Client: The target is the AlpA family phage regulatory protein from Enterobacteriaceae: MTLKTYPITGHARPRATADFLQISTVTLWRWEKNNPEFPKSIRISKRVSVYDAQEIRQWVKAQSAGLEEVV

The starting antibody Fv is: VH: QVQLVQSGAEVKKPGSSVKVSCKASGGTFSNYLIHWVRQAPGQGLEWMGEILRLLRMEDYNQRFKGRVTITADESTSTAYMELSSLRSEDTAVYYCARENLIDDSYVILIWGQGTLVTVSS VL: DIVMTQTPLSLSVTPGQPASISCRSSQSLVDIEGDTHLHWYLQKPGQSPQLLIYEVSNRLSGVPDRFSGSGSGTDFTLKISRVEAEDVGVYYCMQNTESGVTFGQGTKLEIK

Co-folded model of the target and the binder:
Amino acid sequence: MTLKTYPITGHARPRATADFLQISTVTLWRWEKNNPEFPKSIRISKRVSVYDAQEIRQWVKAQSAGLEEVV
Amino acid sequence: QVQLVQSGAEVKKPGSSVKVSCKASGGTFSNYLIHWVRQAPGQGLEWMGEILRLLRMEDYNQRFKGRVTITADESTSTAYMELSSLRSEDTAVYYCARENLIDDSYVILIWGQGTLVTVSS
Amino acid sequence: DIVMTQTPLSLSVTPGQPASISCRSSQSLVDIEGDTHLHWYLQKPGQSPQLLIYEVSNRLSGVPDRFSGSGSGTDFTLKISRVEAEDVGVYYCMQNTESGVTFGQGTKLEIK
Repeated sequence: MTLKTYPITGHARPRATADFLQISTVTLWRWEKNNPEFPKSIRISKRVSVYDAQEIRQWVKAQSAGLEEVV
Repeated sequence: QVQLVQSGAEVKKPGSSVKVSCKASGGTFSNYLIHWVRQAPGQGLEWMGEILRLLRMEDYNQRFKGRVTITADESTSTAYMELSSLRSEDTAVYYCARENLIDDSYVILIWGQGTLVTVSS
Repeated sequence: DIVMTQTPLSLSVTPGQPASISCRSSQSLVDIEGDTHLHWYLQKPGQSPQLLIYEVSNRLSGVPDRFSGSGSGTDFTLKISRVEAEDVGVYYCMQNTESGVTFGQGTKLEIK
């Protein structure tokens, strides 16, 4: 399995989402637990949770607002 | 070779605030998670919170009941920890530490030298 | 909070002899993906903590192979096969989960 590209739409597993954000999966889950505005995962089965990739990308864009763009 | 260099020791009165700085040199700062950990004299390590400057995200140990504020300044590659309403039990060495990616694992790897904060009347 | 309990709290070892430090967590440190978030640090006298072993058993590059970590679930062990003078200091286990970060109380290793 390759995690080189994070989806623009659809769903992604916690590992792929954490890799996109450049954090650990435990940090990802901690932010979800403790931050009301952080995107919530969706439990789709007993052992599987996913994030809406568009929601994650929108959150990143909102957090990056005001940062000077660097090429 | 990344180094974290912290501000110097401070002596504070009860009820006041302290702001400890942690400057990253020799590498990038904003895309790495920075943690704050303290150690009272003769005691163990206690996690205070974390910040990722790039995503403007902070998280705190609830045991500090909103007394801690962690910030960062990208232009100076410096993280800050401010602890308010100081008490004698806040006397400790305060460390900043940075995560690194090692073999697909994020681990707390790089530590500052520590900053002694003494709270006494 | 996840409580991390280390035993013993103090250890006096003859050079060349083995040492063993136990760390127990109040809850499983295994996440839904099967990774275990237990790490070991050494704080040498007068120094900041330094990472030795991450995720139970992975030795950081540059850490001597006389250090090894093992365990699962809630019970973990750090072993030093042959203690040397440079190994003196305080050893901490640390967990990092969605519940936050907590450390064990520390185990002070001395040479007798």

Consultant: Every structure and outcome here comes from prediction rather than measurement.

Client: Numbering each chain sequentially, how would VL threonine 97 to phenylalanine change engagement with the target?

Consultant: It greatly weakens predicted engagement. The backbone of VL Thr97 hydrogen-bonds to target Arg30. A bulky ring may disturb that part of CDR-L3, but the mutant cannot be placed reliably, so the cause is uncertain.

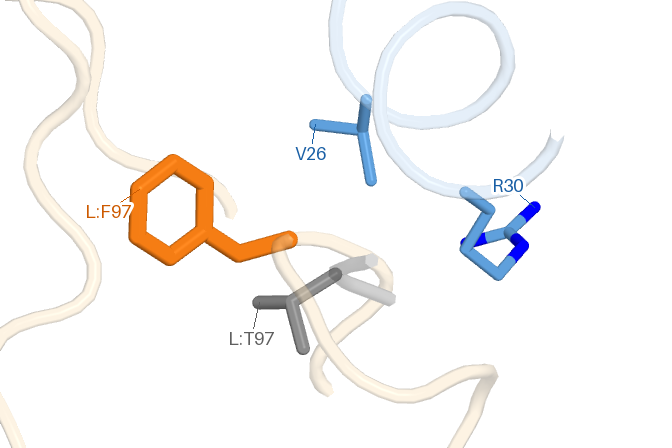
VL threonine 97 to phenylalanine near target Val26 and Arg30, with the old side chain gray, the new one orange and target residues blue. Dashes in these pictures mark polar contacts in a single prediction; the description keeps to bonds found in a majority of the models.

Client: Is binding preserved in the VH asparagine 31 to histidine mutant?

Consultant: Yes, predicted binding is essentially preserved. Either side chain only grazes target Gln22 from CDR-H1, so little seems at stake. The parent stays.

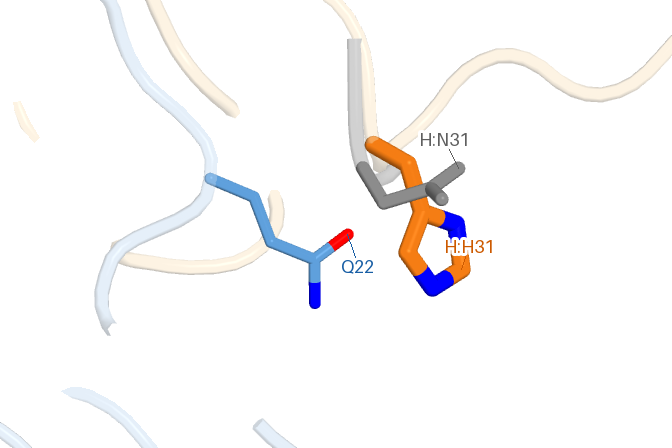
VH asparagine 31 to histidine, with target Gln22.

Client: What's the verdict on VL valine 101 to isoleucine?

Consultant: Favourable: predicted binding improves, and this becomes the parent. Both residues make only marginal contact with target Arg30, so the contacts don't explain the gain. The extra carbon might help CDR-L3 pack.

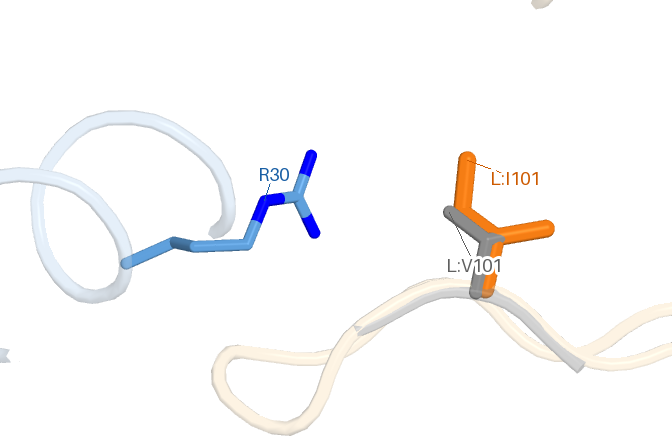
VL valine 101 to isoleucine, with target Arg30.

Client: How would VH leucine 101 to lysine change engagement?

Consultant: It strengthens modelled engagement and is carried forward. The leucine in CDR-H3 has no lasting target contact, whereas lysine just reaches target Asp19. A positive charge near that carboxylate plausibly helps.

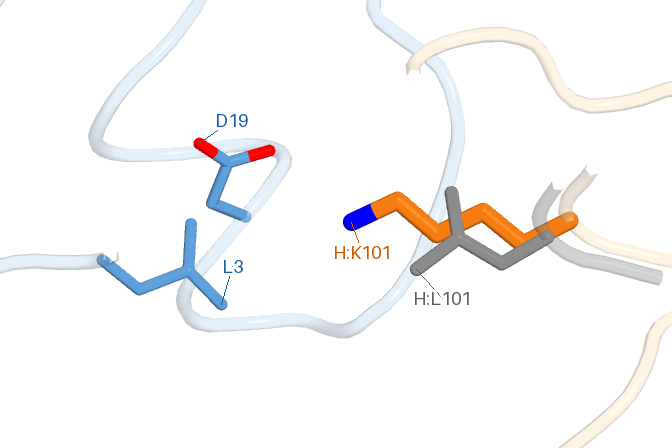
VH leucine 101 to lysine, with target Leu3 and Asp19.

Client: Is binding preserved with VH aspartate 59 to lysine?

Consultant: No, predicted binding falls sharply. VH Asp59 hydrogen-bonds to target Asn34, while lysine merely rests against Asn34 and Trp31. VH Leu55 also loses contacts with target Leu21, Trp31 and Gln63, and new CDR-H3 bonds to target Asp19 and Arg15 don't compensate. Lysine may be repelled by target Arg30, the aspartate's salt-bridge partner in the starting design.

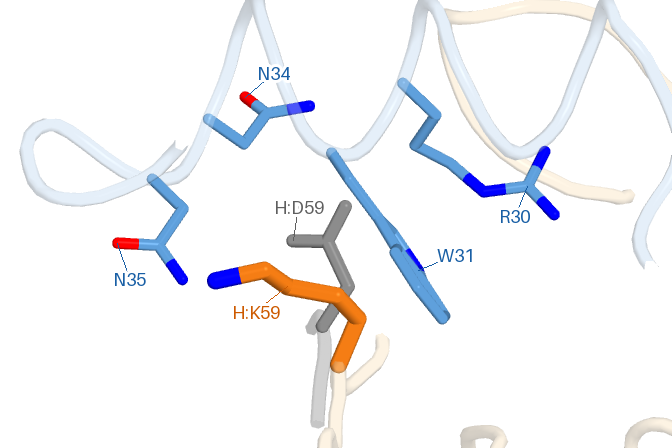
VH aspartate 59 to lysine, with target Arg30, Trp31, Asn34 and Asn35.

Client: What's the verdict on VL glutamate 98 to tyrosine?

Consultant: Unfavourable, with much weaker predicted binding. Glutamate lies against target Trp29 and Arg30. Tyrosine keeps Trp29 but trades Arg30 for Lys33, and VL Asp31 loses its own contact with Trp29. The ring may crowd this patch.

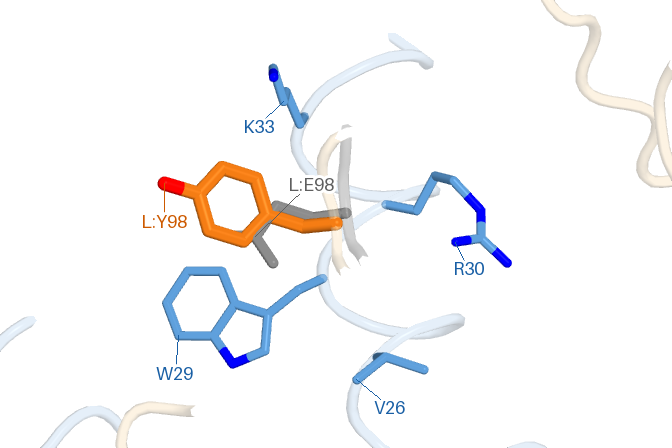
VL glutamate 98 to tyrosine, with target Val26, Trp29, Arg30 and Lys33.

Client: How would VL glutamate 33 to methionine change engagement?

Consultant: It leaves computed engagement about unchanged, so the parent stays. Methionine gives up a salt bridge to target Arg15 but still contacts Arg15 and Trp29, and adds Thr25. The extra packing may offset the lost charge pair.

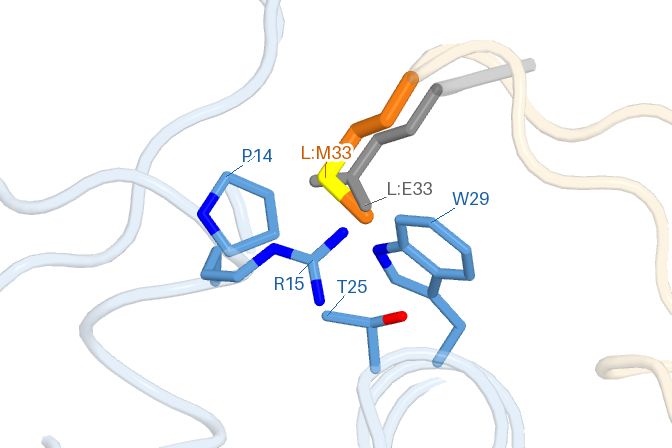
VL glutamate 33 to methionine, with target Pro14, Arg15, Thr25 and Trp29.

Client: Is binding preserved in the VL asparagine 96 to aspartate mutant?

Consultant: No, it's predicted to be greatly reduced. A hydrogen bond to target Arg30 becomes a salt bridge, while VH Arg56 loses a backbone hydrogen bond to target Gln63. Stripping water from a carboxylate can cost more than a salt bridge repays, which may apply here.

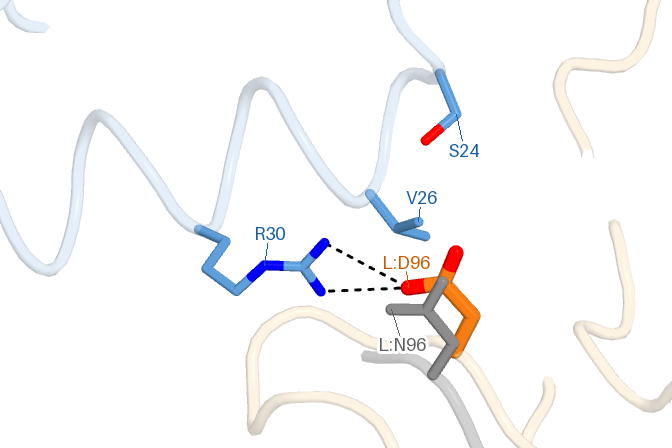
VL asparagine 96 to aspartate, with target Ser24, Val26 and Arg30.

Client: What's the verdict on VH leucine 52 to methionine together with VL glutamate 98 to proline?

Consultant: Favourable: predicted binding improves, and both enter the parent. VH Met52 sits against target Trp31, as leucine does. VL Pro98 keeps target Trp29 and Arg30 and adds Val26, which VL Asn96 now contacts too. VH Arg56 loses its backbone bond to target Gln63, and VL Glu33 its salt bridge to target Arg15. Proline may stiffen CDR-L3 usefully, but neither mutation can be credited alone.

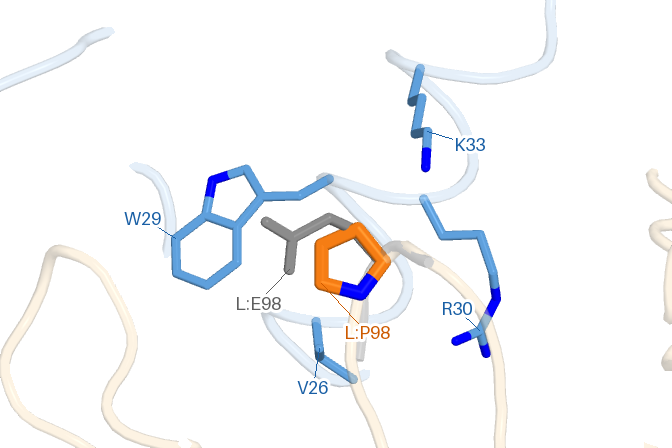
VL glutamate 98 to proline, with target Val26, Trp29, Arg30 and Lys33.

Client: How would VH tyrosine 106 to threonine change engagement?

Consultant: It severely weakens predicted engagement. This CDR-H3 tyrosine lies across target Gln22, Ile23 and Ser24. Threonine is probably too short to cover them, though the mutant has no dependable modelled arrangement to confirm that.

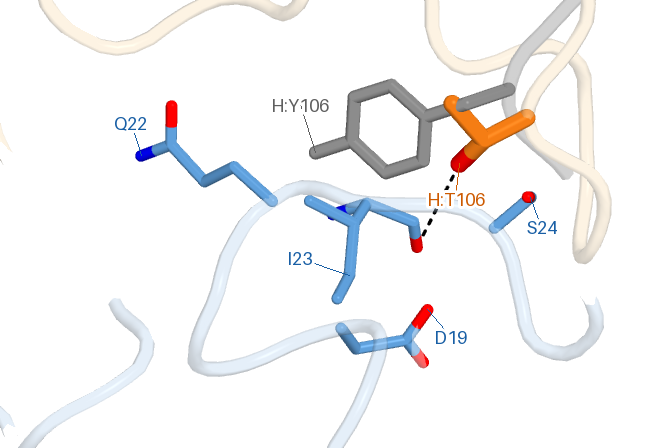
VH tyrosine 106 to threonine, with target Asp19, Gln22, Ile23 and Ser24.

Client: Is binding preserved with VL serine 99 to glutamine?

Consultant: Yes, it's expected to be about the same. Serine only brushes target Lys33, and glutamine finds no consistent partner, suggesting a peripheral position. The parent keeps serine.

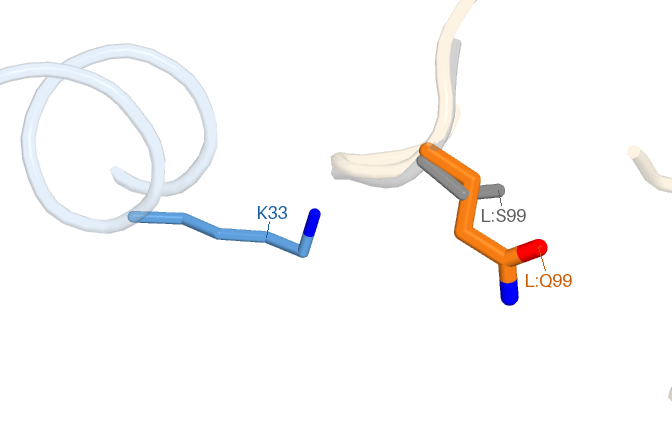
VL serine 99 to glutamine, with target Lys33.

Client: What's the verdict on VH glutamate 50 to leucine?

Consultant: Unfavourable, with far weaker computed binding. This CDR-H2 glutamate forms a salt bridge with target Arg30 and a hydrogen bond with Trp31, and leucine makes neither. Among other shifts, VH Asp59 leaves target Asn34 for Arg30, and VH Leu55 loses its backbone bond to target Gln63. A hydrophobic group probably suits this charged neighbourhood poorly.

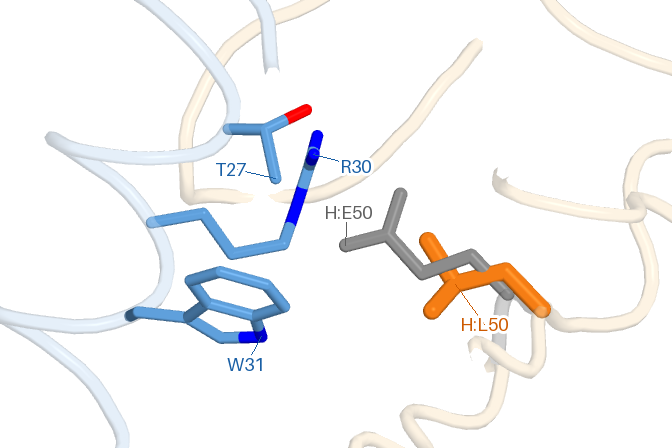
VH glutamate 50 to leucine, with target Thr27, Arg30 and Trp31.

Client: How would VH tyrosine 106 to asparagine change engagement?

Consultant: It greatly weakens modelled engagement. Asparagine retains target Ile23 and Ser24 and hydrogen-bonds to the Ile23 backbone, but loses Gln22. Even with VH Lys101 gaining a salt bridge to target Asp19, polar bonds apparently cannot replace the ring's broad surface.

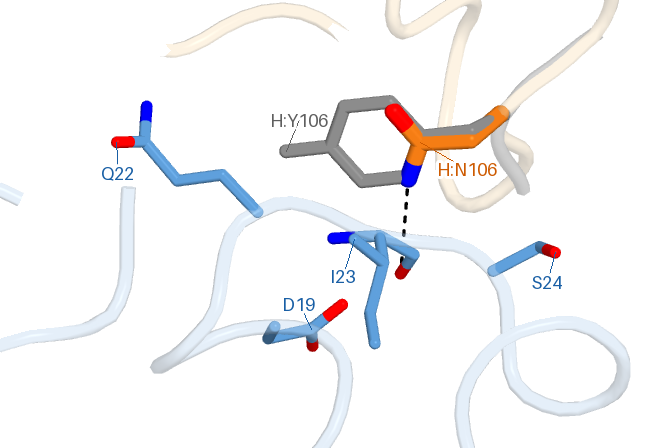
VH tyrosine 106 to asparagine, with target Asp19, Gln22, Ile23 and Ser24.

Client: Is binding preserved with VH tyrosine 106 to leucine?

Consultant: No, predicted binding drops steeply. Leucine also keeps target Ile23 and Ser24 and misses Gln22, although VL Glu33 regains its salt bridge to target Arg15. Hydrophobicity alone seems insufficient, and all three replacements point to tyrosine's reach and flat shape.

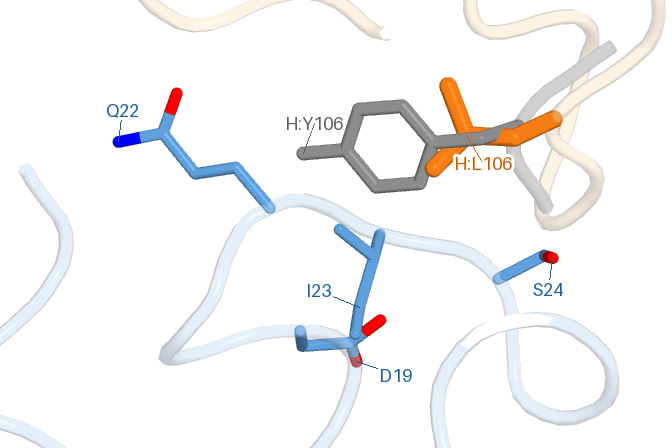
VH tyrosine 106 to leucine, with target Asp19, Gln22, Ile23 and Ser24.

Client: What's the verdict on VH glutamate 50 to aspartate?

Consultant: Favourable: predicted binding improves, giving a new parent. The shorter acid loses both direct bonds and scarcely reaches target Arg30, and VH Asp59 loses packing against target Asn34. However, VH Leu33 gains contact with target Ile23, VH Leu55 settles against target Gln63, and VH Lys101 forms a salt bridge with target Asp19. Unlike leucine, aspartate keeps a negative charge near Arg30, which may matter more than the direct bonds.

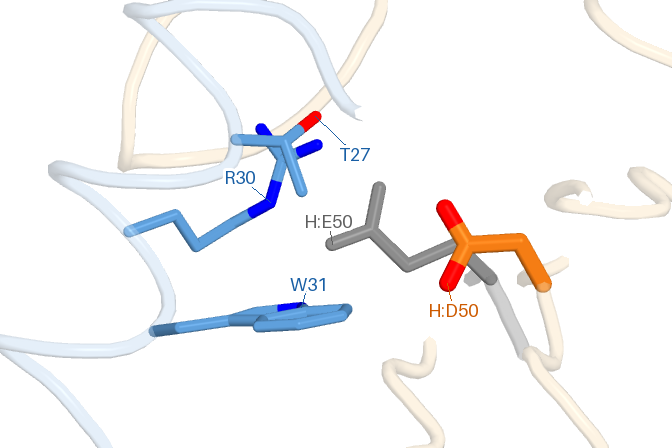
VH glutamate 50 to aspartate, with target Thr27, Arg30 and Trp31.

Client: How would VH leucine 54 to aspartate plus VL proline 98 to valine change engagement?

Consultant: They leave predicted engagement about unchanged, and neither is kept. VH Leu54 nestles against target Ser64, Leu67 and Val70, a region aspartate only skims. VL Val98 holds target Trp29 and Arg30 but swaps Val26 for Lys33. Elsewhere, VH Arg56 gains target Leu67, while other VH contacts with target Asp19, Gln22 and Gln63 disappear. The contacts don't explain why this costs so little, and the two effects can't be separated.

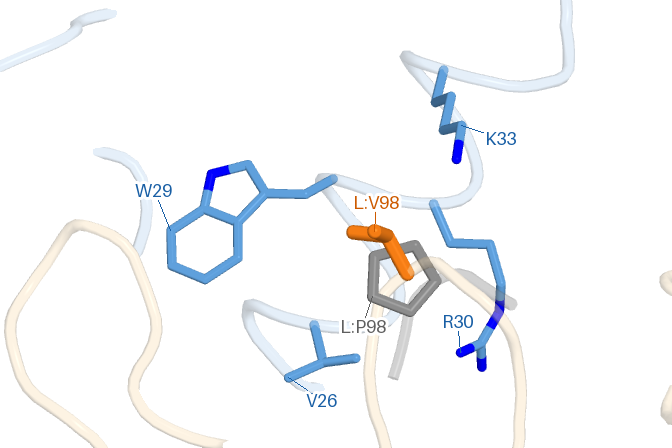
VL proline 98 to valine, with target Val26, Trp29, Arg30 and Lys33.

Client: Which design is best overall?

Consultant: The one carrying VH Asp50, Met52 and Lys101 with VL Pro98 and Ile101. It is predicted to bind far better than the start, with a confidently modelled interface: VH: QVQLVQSGAEVKKPGSSVKVSCKASGGTFSNYLIHWVRQAPGQGLEWMGDIMRLLRMEDYNQRFKGRVTITADESTSTAYMELSSLRSEDTAVYYCARENKIDDSYVILIWGQGTLVTVSS VL: DIVMTQTPLSLSVTPGQPASISCRSSQSLVDIEGDTHLHWYLQKPGQSPQLLIYEVSNRLSGVPDRFSGSGSGTDFTLKISRVEAEDVGVYYCMQNTPSGITFGQGTKLEIK

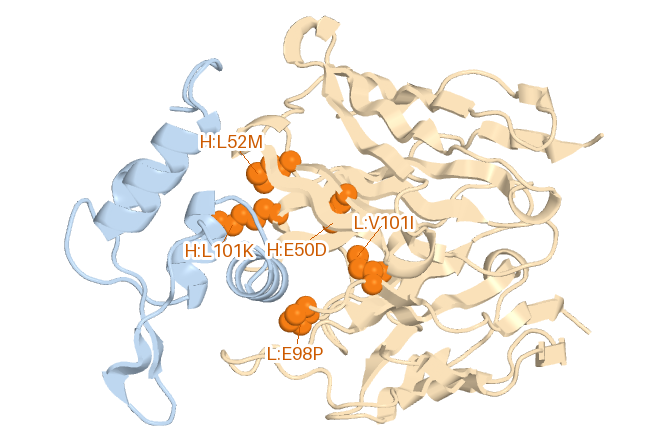
The final complex, with the target pale blue, the binder pale orange and side chains that differ from the start as orange spheres.

Client: What does this target want from a binder?

Consultant: The predictions favour tyrosine at VH 106, spanning target Gln22 to Ser24, and lysine at VH 101 near target Asp19. Around target Arg30, they favour acids at VH 50 and 59, preferably the shorter one at 50, alongside neutral VL Asn96 and Thr97. Compact VL Pro98 against target Val26 and Trp29 is favoured jointly with VH Met52 against target Trp31. VH Leu55 and Met57 supply hydrophobic cover for target Trp31 and Trp59, though no mutant tests them.

The predictions argue against aromatic bulk at VL 97 or 98, an acid at VL 96, a positive charge at VH 59, a hydrophobic residue at VH 50 and smaller side chains at VH 106. VH 31, VL 33 and VL 99 appear more tolerant.